Client: A lysine in one of the target's helices lies between two loops of my nanobody, and I want to understand the site around it. The target is a CPCC family cysteine-rich protein from Bacilli.

Target sequence: MKGLINIRFKCDCCGYYTLVEESDEICPVCGWQEDNVQRRYPDSTGGANYEISLNEAKKSYEKLGVFNPKYINDVRKPLPEELPENNI

Starting nanobody: QVQLVESGGGLVQAGDSLRVSCAGSGFTFSDYWMGWFRQAPGKEREFVASIDDDDFIVYADSVRGRFTISRDNAESMMYLQMNSLKPEDTAVYYCAAGDEGYYRLINPEYYAYWGQGTQVTVSS

Structure prediction before any mutation:
Amino acid sequence: MKGLINIRFKCDCCGYYTLVEESDEICPVCGWQEDNVQRRYPDSTGGANYEISLNEAKKSYEKLGVFNPKYINDVRKPLPEELPENNI
Amino acid sequence: QVQLVESGGGLVQAGDSLRVSCAGSGFTFSDYWMGWFRQAPGKEREFVASIDDDDFIVYADSVRGRFTISRDNAESMMYLQMNSLKPEDTAVYYCAAGDEGYYRLINPEYYAYWGQGTQVTVSS
């Protein structure tokens, strides 16, 4: 698909292009909810993702396959169109 | 040619211990991260325990302190020692292996290889 209609945005946690909007969207691959404060301050907690900072979430996804284990039933593998090589 | 075969399941009483085993073939055991999952009738498959290629271990909250995962890379075996068994531990237990490249220790979608399962039944 040429990207004229389907602009995708990168999830700050897992790095896949899973988001169709930039605000408050929950990534279907890792479960992270986009949060402008945690994007700016990646060690901060207490935002949309409760006790888990963005930097902790990246490590959790890399190791566990989900940013927070309680969302394990709400996540999936990335689709081919969500891969970085298909969006840059 | 990757094959995983579980054994050691059976019928036990609440409070008993049981050890299930997973024999692997067709791959270099020490290069893979592996795990145990279980599925009770009418429920989705759930994570139990996993161990990566550096022996980092993760347990589900429901089994932490009661179950112990281990592996013997020389014998291509993985084990799950289950102590203080409860009726809610009744399930088919599956061993699984991720194939390479990255860990996703609790997410079943990233495990490429699965055994056939062994039944564990815990009566009250």

Consultant: That is Lys63, numbering each chain sequentially rather than by an antibody scheme. The binder's CDR2 meets it, while CDR3 follows the target's helix end, Tyr61 to Leu64, and the loop from Gly65 to Pro78. All structures and binding changes here are computed, with no measurement to confirm them.

Client: In the first trial, do L105N and Y110N in CDR3 attach the binder better?

Consultant: No, it is predicted to attach far less well. Leu105 lies against the target's Lys63, while Tyr110 hydrogen-bonds to its Tyr61 and rests on Lys77. Small, polar asparagines probably cover these surfaces poorly, but the variant has no reliable placement to show this.

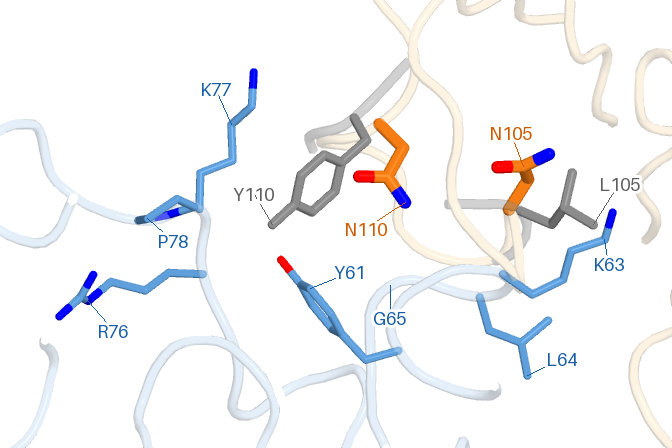
L105N and Y110N on the earlier pose near target Tyr61, Lys63 and Lys77, with old side chains gray, new ones orange and target residues blue. Here and below, any dashes link polar atoms that lie close in one sampled model; the description keeps to bonds found in a majority of the models.

Client: Do N107D and Y110P weaken or strengthen the grip?

Consultant: They sharply weaken the predicted grip. In CDR3, Asn107 hydrogen-bonds to the target's backbone at Leu64 and Gly65. Aspartate's side chain cannot donate such a bond, and proline constrains the loop. Either could be responsible, as the new pose is uncertain.

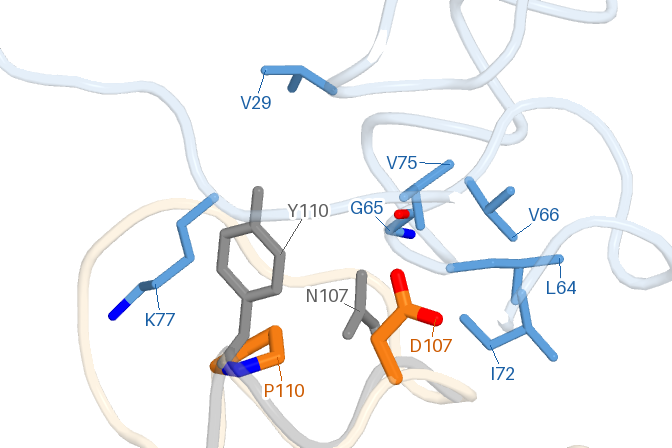
N107D and Y110P on the earlier pose, near target Leu64, Gly65 and Lys77.

Client: Does R104F, also in CDR3, make the binder stick better?

Consultant: No, predicted binding is much worse. Arg104 lies along the target's Tyr61, Glu62 and Gly65 and hydrogen-bonds to the Glu62 backbone. Phenylalanine gives no trustworthy pose, suggesting that bulk cannot replace arginine's reach and hydrogen bonding.

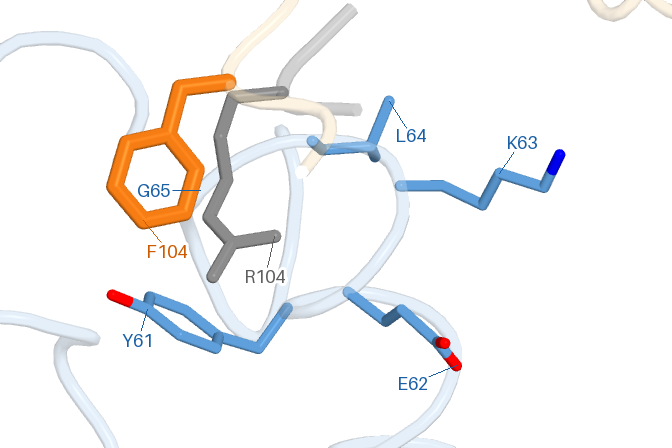
R104F beside target Tyr61, Glu62 and Gly65.

Client: Should I expect Y103A with Y110D to boost binding?

Consultant: No, expect a steep decline. These CDR3 tyrosines rest against the target's Lys63 and Lys77, respectively. Removing both rings plausibly costs contact surface, though the model cannot place this variant with confidence.

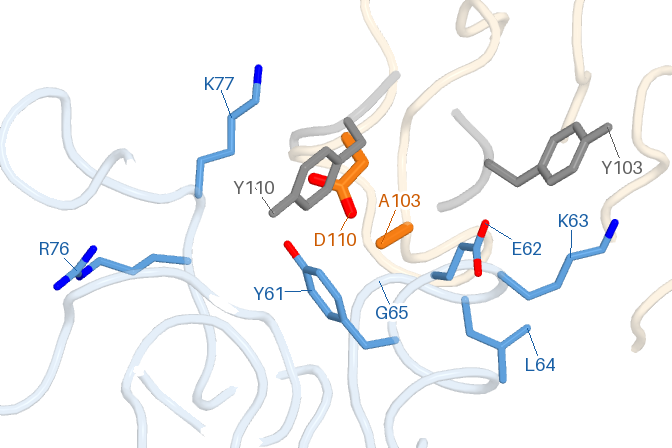
Y103A and Y110D on the earlier pose, near target Lys63 and Lys77.

Client: Claim: D52E with V58Q, in CDR2, beats the working design. Agree or disagree?

Consultant: Disagree; it is predicted to bind far worse. Asp52 forms a salt bridge with the target's Lys63, and Val58 grazes its Leu64. The longer side chains might crowd the helix, but without a dependable pose that is conjecture.

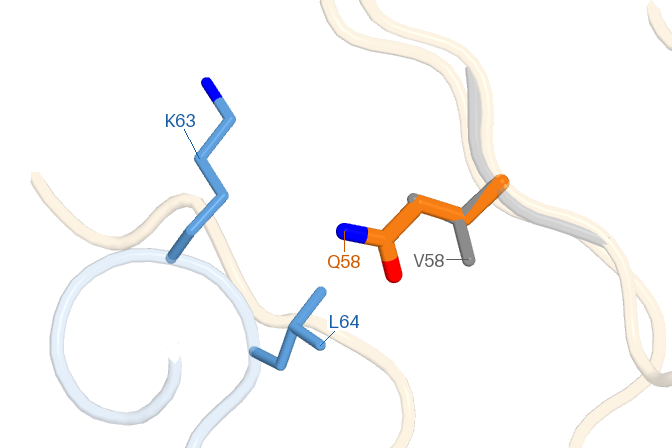
V58Q on the earlier pose, near target Lys63 and Leu64.

Client: After E109I and Y110I, does it attach better?

Consultant: No, far less well in the prediction. In CDR3, Glu109 touches the target's Lys77 and hydrogen-bonds to its backbone, alongside Tyr110. The isoleucines leave the pose unresolved, so simply making this pair greasy seems insufficient.

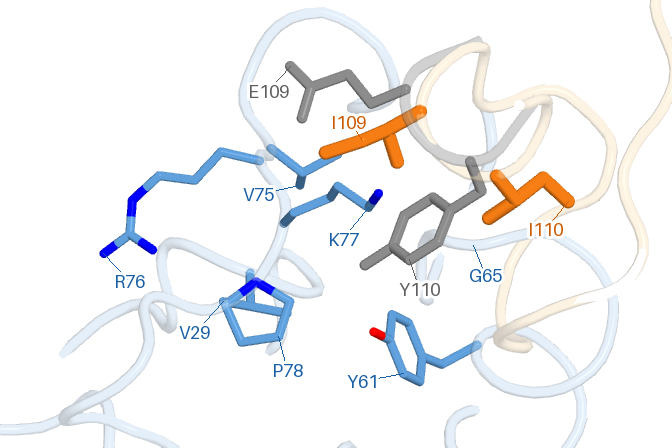
E109I and Y110I on the earlier pose, near target Tyr61 and Lys77.

Client: Do E109T and Y110W weaken or strengthen the grip?

Consultant: They strengthen the predicted grip, and this becomes the working design. Thr109 keeps the bond to the target's Lys77 backbone and now leans on Arg76. Trp110 gives up the Tyr61 hydrogen bond but covers Pro78 as well as Lys77. A broad ring suits proline and lysine's hydrocarbon stem, although neither replacement can take sole credit.

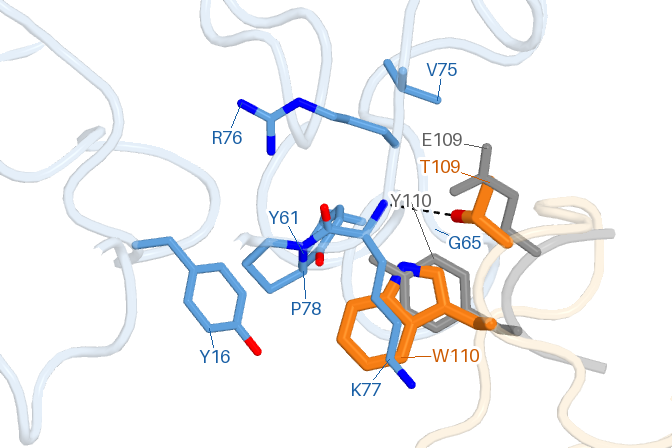
E109T and Y110W beside target Arg76, Lys77 and Pro78.

Client: Do I106P and W110N make it stick better?

Consultant: No, they make modelled binding much worse. In CDR3, Ile106 nestles among the target's Leu64, Val66, Pro69 and Ile72, and bonds backbone to backbone with Leu64. Proline lacks a backbone NH, and asparagine removes the ring over Pro78. Both losses could matter; no credible pose emerges.

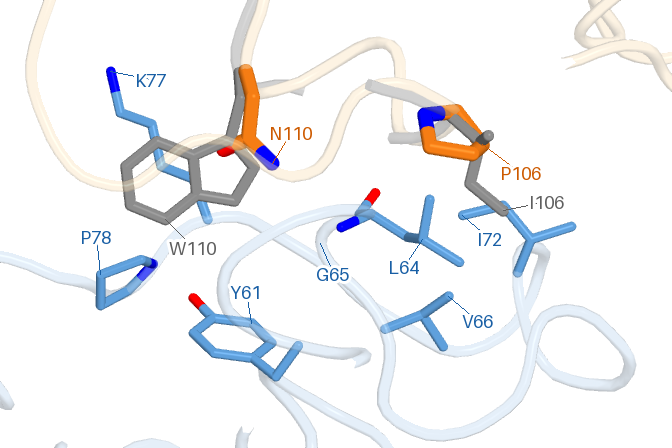
I106P and W110N on the earlier pose, near target Leu64, Val66, Ile72 and Pro78.

Client: Should I expect a boost from Y103E?

Consultant: Yes, a boost is predicted, and it is carried forward. In the working design, Tyr103 only brushes the target's Glu62, Lys63 and Leu64. Glu103 lies against Lys63 and forms a salt bridge with it. That charge pairing apparently outweighs the binder's Arg104 losing side contact with Glu62.

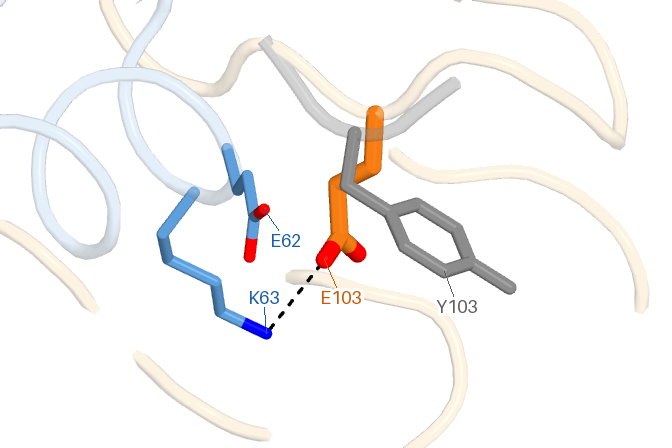
Y103E beside target Glu62 and Lys63.

Client: Claim: N107L with W110Y is a better binder than the working design. Agree?

Consultant: Disagree; the prediction is far worse. Leu107 still touches the target's Gly65 and Ile72 and adds Val75, but loses asparagine's bonds to Leu64 and Gly65. Tyr110 regains the Tyr61 bond and loses Pro78. The binder's Arg104 shifts its Tyr61 bond to that residue's backbone and touches Glu62 again, while Leu105 gains contact with Leu64. The additions seemingly cannot offset the losses.

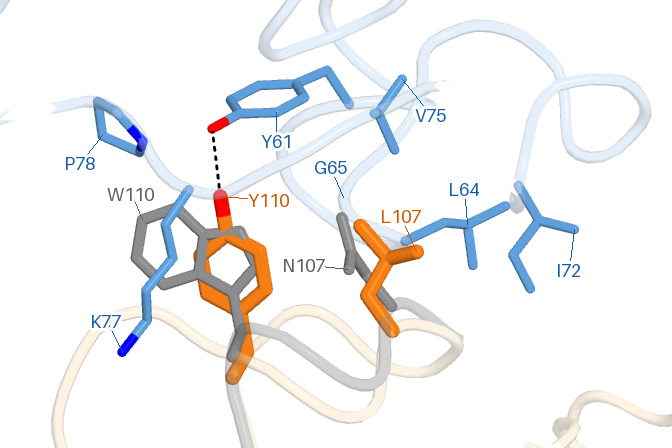
N107L and W110Y beside target Gly65, Ile72, Val75 and Pro78.

Client: With D52N and P108R, does it attach better?

Consultant: Yes, it is predicted to attach better, and both join the working design. The contacts do not explain why. In CDR2, Asn52 gives up the salt bridge and only skims the target's Lys63, which still has the binder's Glu103 as a partner. In CDR3, Pro108 grazes the target's Ile72, and Arg108 just grazes Asn73.

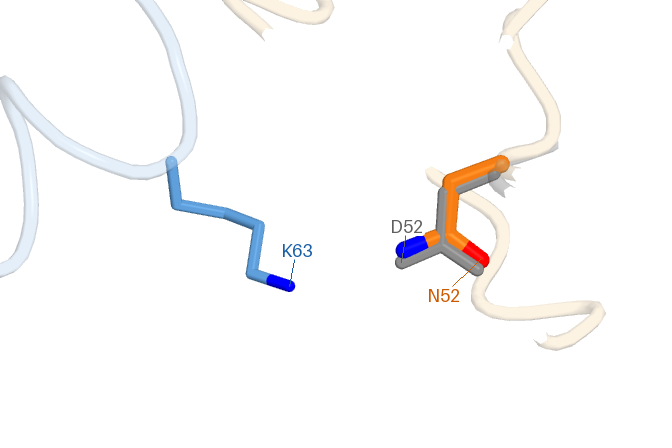
D52N beside target Lys63.

Client: Do R104V and L105W weaken or strengthen the grip?

Consultant: They weaken it greatly in the model, leaving no convincing pose. Arg104 hydrogen-bonds to the target's Tyr61 and the Glu62 backbone, which valine's side chain cannot do. Leu105 bonds backbone to backbone with the target's Lys63 and Leu64, and tryptophan's bulk may disturb that pairing.

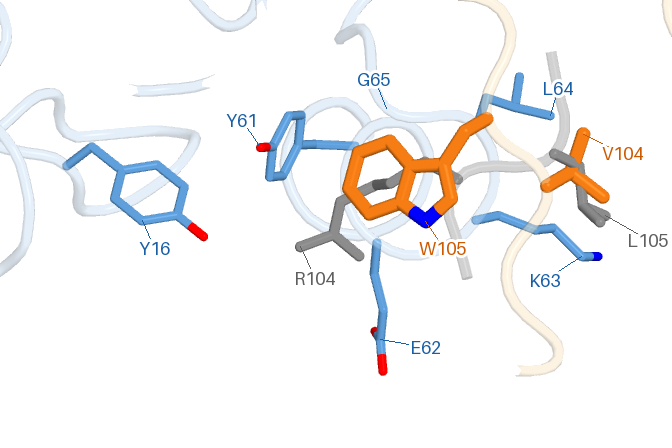
R104V and L105W beside target Tyr61, Glu62, Lys63 and Leu64.

Client: Does N107I alone make it stick better?

Consultant: No, computed binding is much worse. Ile107 touches the target's Gly65 but loses Ile72 and the hydrogen bonds to Leu64 and Gly65. The binder's neighboring Ile106 also slips off Pro69. I infer that asparagine's small amide helps seat this whole stretch of CDR3.

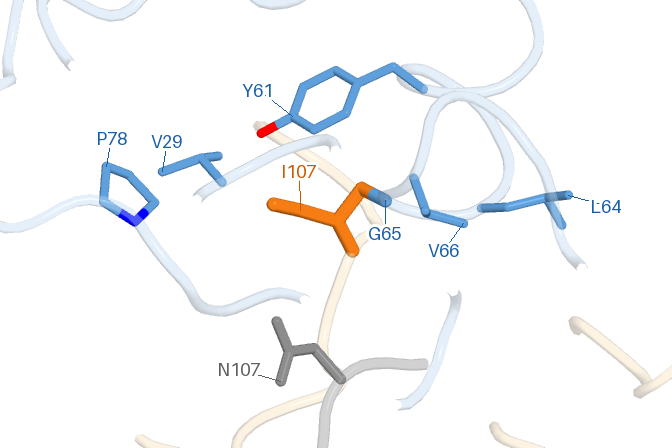
N107I, with the old binder laid onto the new pose, near target Leu64, Gly65 and Val66.

Client: Should I expect R104V with N107K to boost binding?

Consultant: No, expect a large decline. Both original side chains reach the target's backbone, at Glu62 and Gly65. Valine cannot hydrogen-bond there, and lysine may be too long for asparagine's place, though the variant's position is too uncertain to tell.

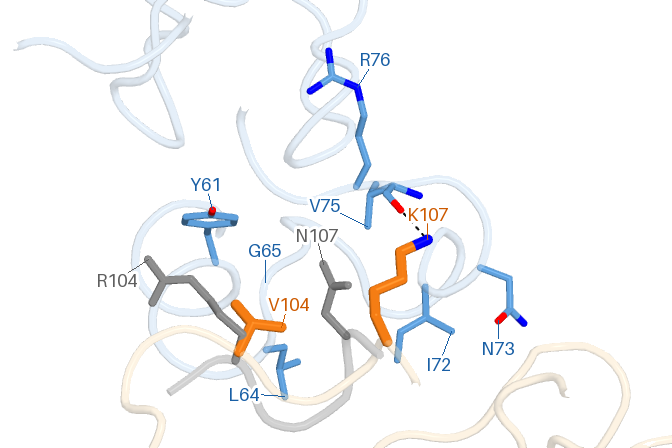
R104V and N107K beside target Tyr61, Leu64, Gly65 and Ile72.

Client: Claim: L105R with I106R outdoes the working design. Agree?

Consultant: Disagree; it is predicted to be far worse, with no settled pose. Leu105 lies against the target's Lys63, and Ile106 sits in its hydrophobic patch. The arginines would bring positive charge beside a lysine and into a greasy surface, both probably unfavorable.

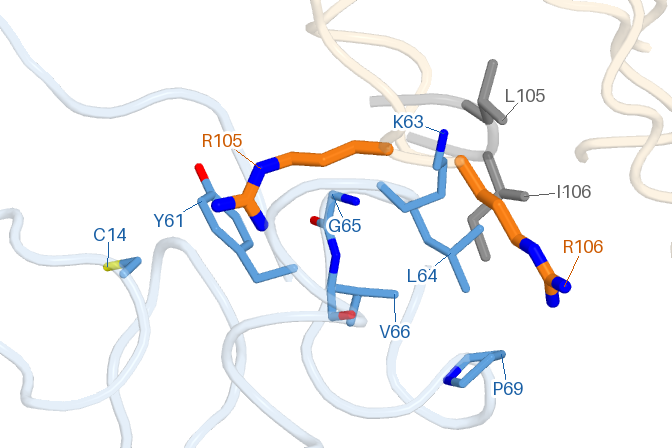
L105R and I106R on the earlier pose, near target Lys63, Leu64, Val66 and Pro69.

Client: After E103D and R104G, does it attach better?

Consultant: No, predicted attachment is far poorer. Aspartate may be too short for Glu103's salt bridge to the target's Lys63, while glycine removes the side chain spanning its Tyr61 and Glu62. The pose is unreliable, and the two effects cannot be separated.

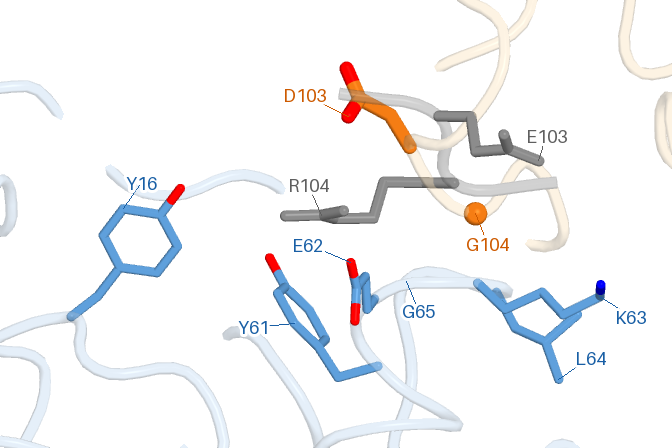
E103D and R104G beside target Tyr61, Glu62 and Lys63.

Client: Which design comes out best overall?

Consultant: The one carrying D52N, Y103E, P108R, E109T and Y110W. It is predicted to bind far better than the start, with a confidently modelled interface.

Final sequence: QVQLVESGGGLVQAGDSLRVSCAGSGFTFSDYWMGWFRQAPGKEREFVASINDDDFIVYADSVRGRFTISRDNAESMMYLQMNSLKPEDTAVYYCAAGDEGYERLINRTWYAYWGQGTQVTVSS

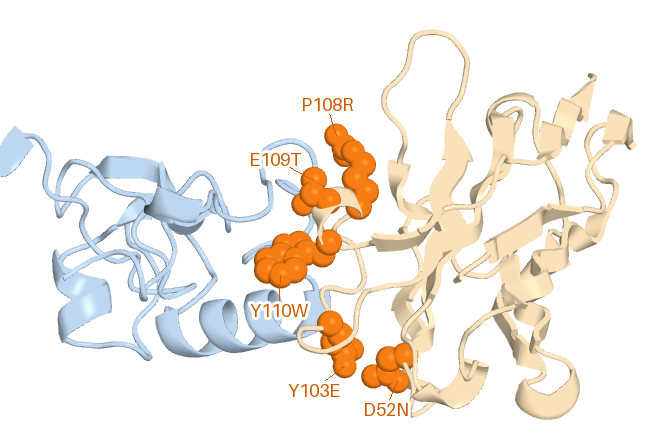
The final complex, with the target pale blue, the binder pale orange and side chains that differ from the start as orange spheres.

Client: So what does this target want from a binder?

Consultant: The predictions favor a CDR3 whose backbone, at positions 105 to 107, hydrogen-bonds to the target's Lys63 and Leu64. Around Lys63, they favor glutamate at binder position 103 for the salt bridge, with Leu105 and Phe56 alongside. Arg104 supplies long, polar reach to the target's Tyr61 and Glu62. Ile106 fills the hydrophobic patch of Leu64, Val66, Pro69 and Ile72, and Asn107 offers a small amide to the Gly65 backbone. Thr109 and Trp110, favored as a pair, cover the target's Arg76 to Pro78. Asn52 and Arg108 also come as a pair, with an unexplained benefit.

The predictions most directly discourage phenylalanine at 104 and isoleucine at 107, each tried alone. From paired replacements, they also argue against shortening 104, putting proline or positive charge in the central stretch from 105 to 107, lengthening 52 and 58 together, and removing the aromatic ring at 110.